Interviewer: What surface does this minibinder cover?

Designer: A patch of a molluscan lysozyme g, formed by short helical stretches and neighbouring loops. Every structure here is modelled, and every verdict on binding is a prediction drawn from those models, not a measurement.

Interviewer: The target sequence is: MILGVFLVGVLATVQGAGYNCYGNVMALHPTGASAVTASQDRITHGGVQASYTMVETDLRELNKRKSCYVQAGNNNCIHPALIAAIASRETRGGALLYSTGGWGDNHRAWGIMQCDLQASGLGSQCTRYGWDSCAHIDMMTRVILVPFIKQVRSKHPTWSAELQMQGGVSAYNAGVGHVATVARMDIGTTGNDYSNDVVARAQRLISAHGW

The starting binder is: SEVRRALEEVIDSGSVDDPERRSRLVDLAYDDIEEFAEAFVDAVEERGLADRYDLGGLQHSVRKYLRRARDRGDREAFALILRAFLKEIFGLRS

Backbone model:
Amino acid sequence: MILGVFLVGVLATVQGAGYNCYGNVMALHPTGASAVTASQDRITHGGVQASYTMVETDLRELNKRKSCYVQAGNNNCIHPALIAAIASRETRGGALLYSTGGWGDNHRAWGIMQCDLQASGLGSQCTRYGWDSCAHIDMMTRVILVPFIKQVRSKHPTWSAELQMQGGVSAYNAGVGHVATVARMDIGTTGNDYSNDVVARAQRLISAHGW
Amino acid sequence: SEVRRALEEVIDSGSVDDPERRSRLVDLAYDDIEEFAEAFVDAVEERGLADRYDLGGLQHSVRKYLRRARDRGDREAFALILRAFLKEIFGLRS
């Protein structure tokens, strides 16, 4: 990390220094999507390969707003691919929202990153920005994701920074209360796989698609 | 309810692969996702599995994934999702 890292670290610092405040996404070892989540795309098995296929299906929508994910990542020191992977998991990069004008979960949640009007603490403020806007993406990263990462750090101070970040992604879906152990952090999330799927999607965006 | 009885028949059979039971359950769930999701988590609780799951979260997951498939008319994905839930949660054989 340190010495060969000065040349690699200069490149990593230029590309990733604003992104690594909470750990390195590529250092995680996610198990990927559950078979339930994968079945949405008629994939009959789970795993990281299912996550890769699903995020690649979403690439067109994610690329439309890549500058917004990059902006939110720069503003909040979160890798843009992790933010985009949440949007892929939540709304297929926004594809699910064109027909509803931005609403998901039967009007319970707003926008490409699904601000929950009941659970987020934001209430009607969830709808203050356009559903696919940079401002919405930045708000969800700053107000929801980053605070959950910090709450997991407090709850599990002995976890690595990377695992605390993954726990924060799990909390994004189901709150911090379910983030009990590394092995079971996703139990209680939608599909019981949320952070493992999201991290795998993010890793695929980084490693294969230039994110 | 009819969807609840169909679900219990599948669970009690121990298998997701009886075509008649599965097809009937899929048809009934397709017509009434909310009743199916409620019956599903009731079955989890009745069989002593509740301590493994957040039942509210599980009900939400079932509803959300099935509704997404139905909203786009993808009955095949709907059936696969339903089958995957039965296998994952109740340990049914395929």

What would you estimate for changing the binder's Glu76 to Gln?

Designer: It likely maintains binding. On helix 5, glutamate forms a salt bridge with target Arg42. Glutamine keeps the packing and offers a hydrogen bond instead, which apparently suffices. The starting design stays.

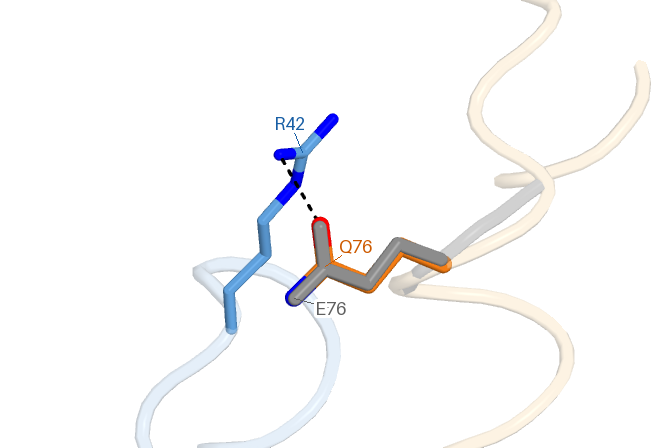
Glu76 to Gln beside target Arg42, with the old side chain gray, the new one orange and target residues blue. In every panel, a dashed line is a polar contact in that particular model; only those that persist from model to model count as bonds in the text.

Interviewer: Does Tyr53 to Phe leave affinity intact?

Designer: Yes, predicted affinity holds. This loop tyrosine only grazes target Asn192, and phenylalanine makes no lasting contact, so little seems at stake. Tyr53 stays.

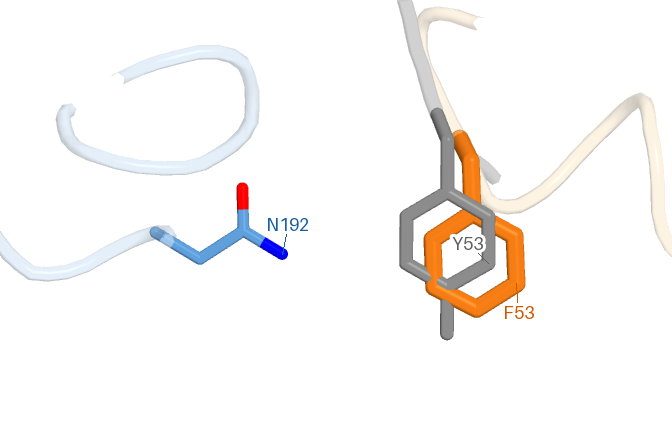
Tyr53 to Phe near target Asn192.

Interviewer: True or false: combining Ser61 to Arg, Arg72 to Met and Ile81 to Leu favors binding.

Designer: False; predicted binding is far worse, and the variant is dropped. Originally, Ser61 rests against target Thr190, Arg72 hydrogen-bonds to the target's Gln40 backbone, and Ile81 meets target Ser39 and Gln40. The variant cannot be placed reliably, so its contacts offer no explanation.

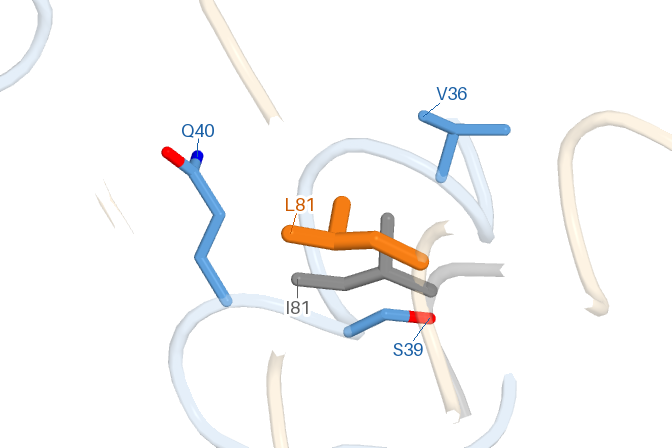
Ile81 to Leu with target Val36, Ser39 and Gln40.

Interviewer: How would Arg52 to Phe, Ala84 to His and Ile89 to Val fare together?

Designer: They likely impair binding severely and are discarded. Position 52 loses faint contact with target Arg184 and Ile187, while 89 has no stable contact either way. Ala84 sits against target Val36, and histidine also reaches target Ala35 and hydrogen-bonds to Ser39. Its bulk may crowd a tight spot, but no edit is isolated.

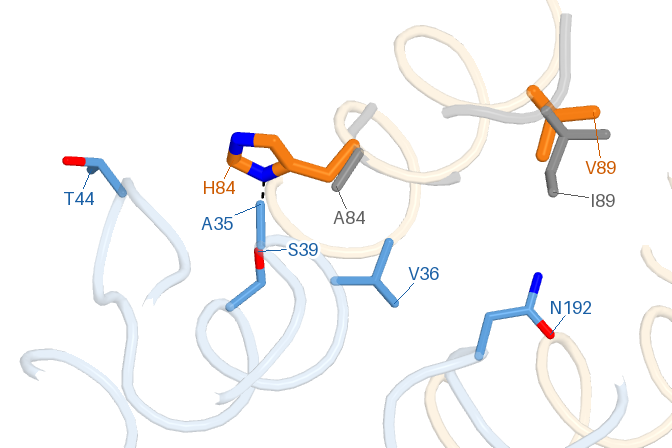
Ala84 to His and Ile89 to Val, with target Ala35, Val36 and Ser39.

Interviewer: Does affinity survive Glu76 to Asp?

Designer: Not fully; predicted affinity drops, so Glu76 stays. Aspartate only brushes target Arg42, losing the salt bridge, and binder Leu80 loses target Thr44. Since glutamine is tolerated, reach seems to matter more than charge.

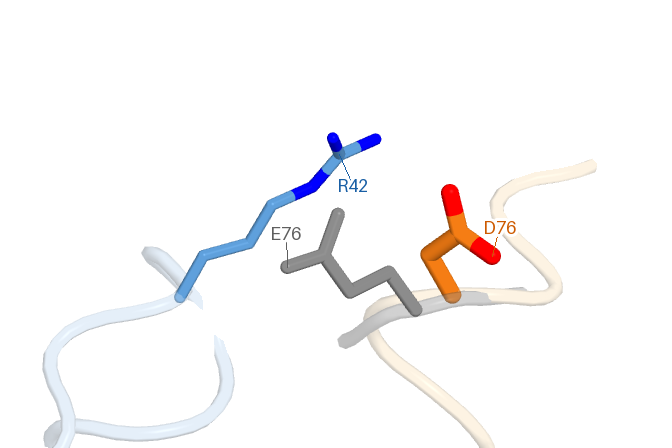
Glu76 to Asp beside target Arg42.

Interviewer: True or false: Asp71 to Glu, Leu80 to Met and Ile89 to Thr together favor binding.

Designer: True, by prediction, and this becomes the best design so far. Positions 71 and 89 have no persistent target contact before or after. On helix 5, Met80 lies against target Arg42 and Thr44, as leucine does. Flexible methionine might fit better, but the contacts don't single out a cause.

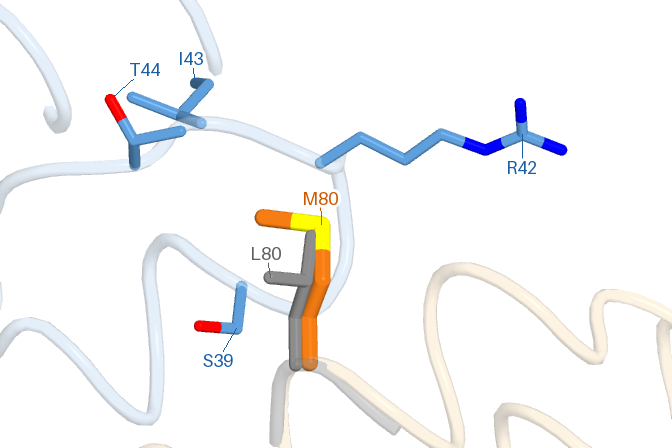
Leu80 to Met with target Ser39, Arg42, Ile43 and Thr44.

Interviewer: On that design, estimate the effect of Ser61 to Gln, Arg68 to His and Phe85 to Tyr.

Designer: Binding likely suffers greatly, so none is kept. Gln61 retains serine's contacts with target Thr190 and Gly191, and Tyr85 still meets target Val36. On helix 4, His68 touches target Arg92 and Leu96 but lacks arginine's hydrogen bonds to target Gln40 and the Glu90 backbone. That loss may contribute, as may the added bulk elsewhere.

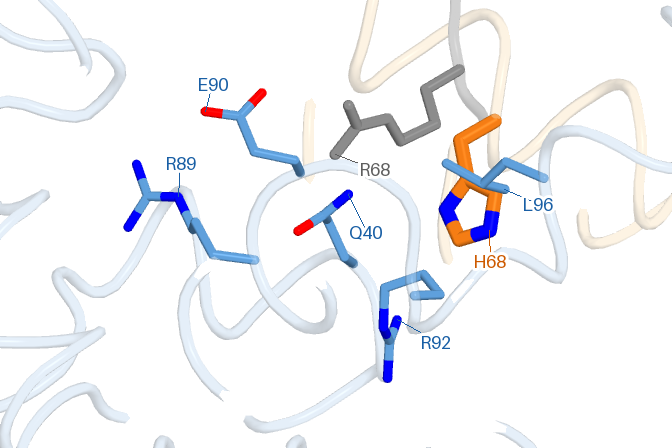
Arg68 to His with target Gln40, Glu90, Arg92 and Leu96.

Interviewer: Is affinity intact after Lys64 to Ser?

Designer: No, computed affinity falls, and Lys64 stays. From helix 4, lysine skims target Glu90, Asp105 and Thr190, while serine holds no contact. A positive charge near those acidic side chains may help even without a steady salt bridge.

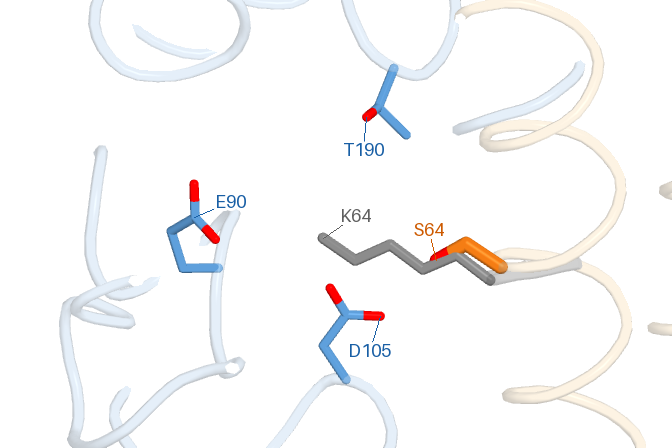
Lys64 to Ser with target Glu90, Asp105 and Thr190.

Interviewer: True or false: Ala77 to Val favors binding.

Designer: True in the model, making this the best design so far. On helix 5, alanine scarcely reaches target Ser39, Gln40 and Arg42. Valine settles against Gln40 and Arg42, plausibly filling a gap beside their side-chain carbons. Elsewhere, binder Asp54 gains target Gly188, binder Met80 loses target Thr44, and binder Arg68 loses its bond to the target's Glu90 backbone.

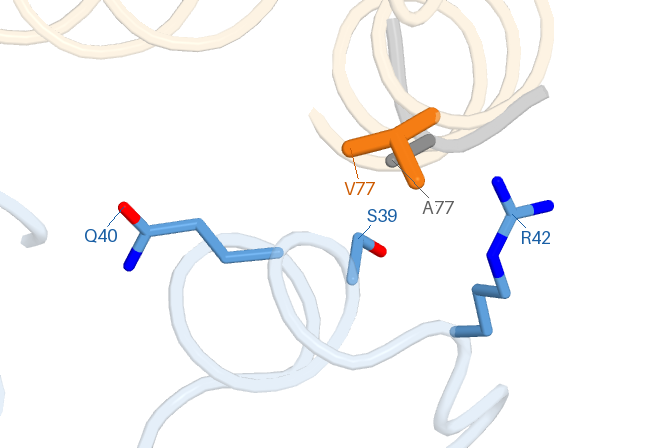
Ala77 to Val with target Ser39, Gln40 and Arg42.

Interviewer: What do you expect from Ser61 to Pro?

Designer: It likely impairs binding badly, so serine stays. Proline still touches target Thr190 but loses the hydrogen bond to the Gly191 backbone, and binder Tyr65 loses contact with that glycine too. Proline has no hydrogen-bond donor and may also distort helix 4.

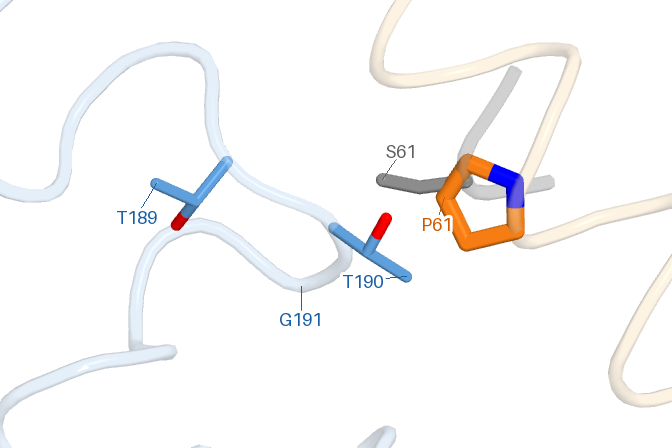
Ser61 to Pro with target Thr189, Thr190 and Gly191.

Interviewer: Does Arg52 to Lys preserve affinity?

Designer: Yes, modelled affinity is about the same. Both long, positive side chains only graze target Arg184 and Ile187 from a loop, which probably makes them interchangeable. Arg52 stays.

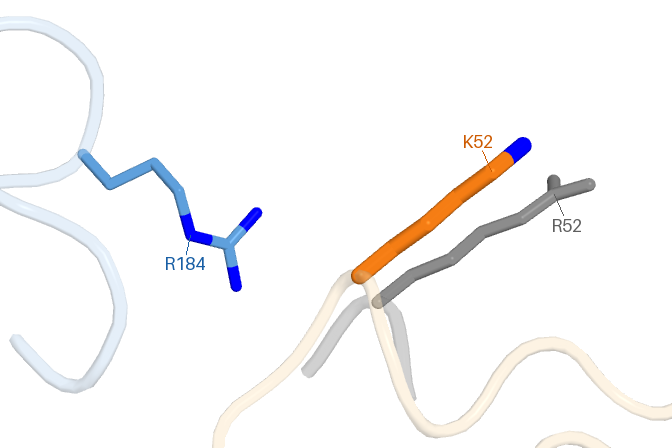
Arg52 to Lys near target Arg184.

Interviewer: True or false: Ser61 to Gln, Tyr65 to Met and Ile81 to Ser together favor binding.

Designer: False; predicted binding falls sharply, and the variant is set aside. Met65 keeps most of tyrosine's packing but loses its hydrogen bonds to target Thr37 and Arg89. Gln61 bonds to the target backbone at Thr189 instead of Gly191. Ser81 trades packing against target Ser39 and Gln40 for a hydrogen bond to Ser39. Any of these could contribute.

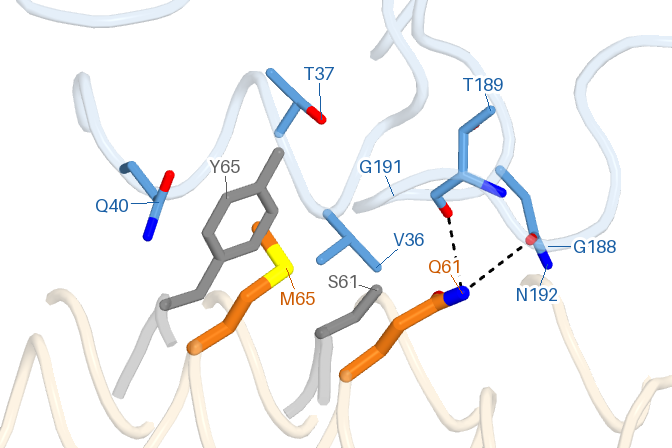
Tyr65 to Met and Ser61 to Gln, with target Val36, Thr37, Gln40, Thr189 and Gly191.

Interviewer: And your estimate for Tyr65 to Gln?

Designer: It likely maintains binding, though tyrosine stays. Glutamine gives up target Arg89 and Gly191, but still lies against Val36 and Thr190 and hydrogen-bonds to Thr37 and Gln40. Binder Arg68 loses its hydrogen bond to target Gln40, while binder Arg72 gains one to that residue's backbone. The rearranged polar network seems to compensate for the ring.

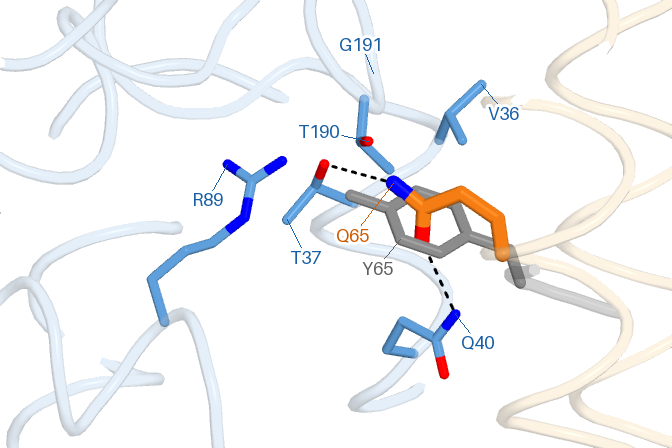
Tyr65 to Gln with target Val36, Thr37, Gln40, Arg89 and Thr190.

Interviewer: Do Arg52 to Asp, Tyr65 to Ser and Asp74 to Tyr leave affinity intact?

Designer: No, expected affinity plunges, and none is kept. No dependable bound arrangement emerges, so the cause is uncertain. Serine is probably too short to replace tyrosine, loop position 74 loses the charge that pairs with target Arg42, and position 52 reverses charge near target Arg184.

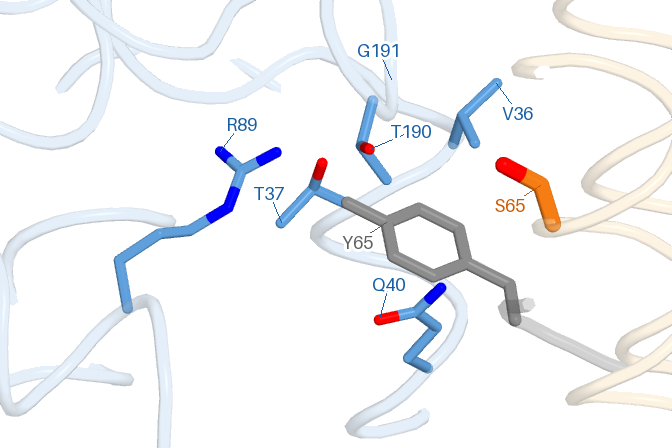
Tyr65 to Ser with target Val36, Thr37, Gln40, Arg89 and Thr190.

Interviewer: True or false: Gly57 to Ala, Ser61 to Gln and Tyr65 to Glu together favor binding.

Designer: False; predicted binding is much weaker, and the variant is rejected. The original residues line helix 4 beside the target's Gly188 to Gly191 loop, with Gly57 just brushing it. Added bulk or a partly buried charge could interfere, but without a reliable placement that remains conjecture.

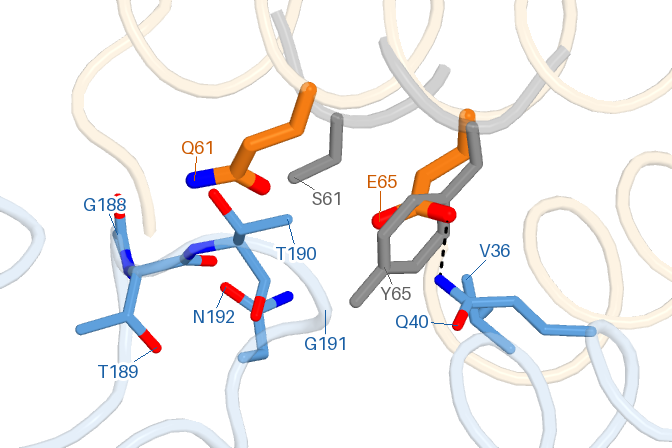
Tyr65 to Glu and Ser61 to Gln, with target Val36, Gln40 and Gly188 through Asn192.

Interviewer: Which design is best overall?

Designer: The one carrying Asp71 to Glu, Ala77 to Val, Leu80 to Met and Ile89 to Thr. It is predicted to bind far better than the start, with a confidently modelled interface.

Its sequence is: SEVRRALEEVIDSGSVDDPERRSRLVDLAYDDIEEFAEAFVDAVEERGLADRYDLGGLQHSVRKYLRRARERGDREVFAMILRAFLKETFGLRS

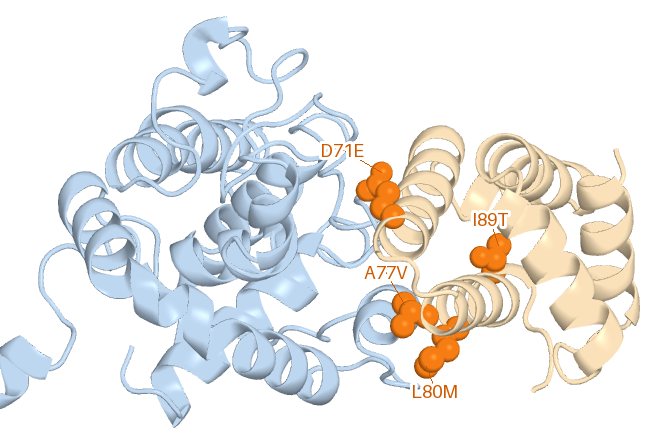
The final complex, with the target pale blue, the binder pale orange and side chains that differ from the start as orange spheres.

Interviewer: What does this target want from a binder?

Designer: On helix 4, the predictions favor a small hydrogen-bond donor at 61 for the target's Gly191 backbone, and long, positive side chains at 64 and 68. Position 65 suits tyrosine or glutamine, which span target Val36 and Thr190 while hydrogen-bonding to Thr37.

Around target Arg42, they favor the binder's acidic Asp74, the reach of glutamate or glutamine at 76, and nonpolar Val77 and Met80. Binder Ile81, Ala84 and Phe85 complete the packing over target Val36, Ser39 and Gln40.

They argue against proline at 61 and against shortening 64 or 76. Bulk at 61 or 84 and serine at 65 or 81 look risky too, although those warnings, like the preferences at 68, 74, 80 and 85, rest on combined edits.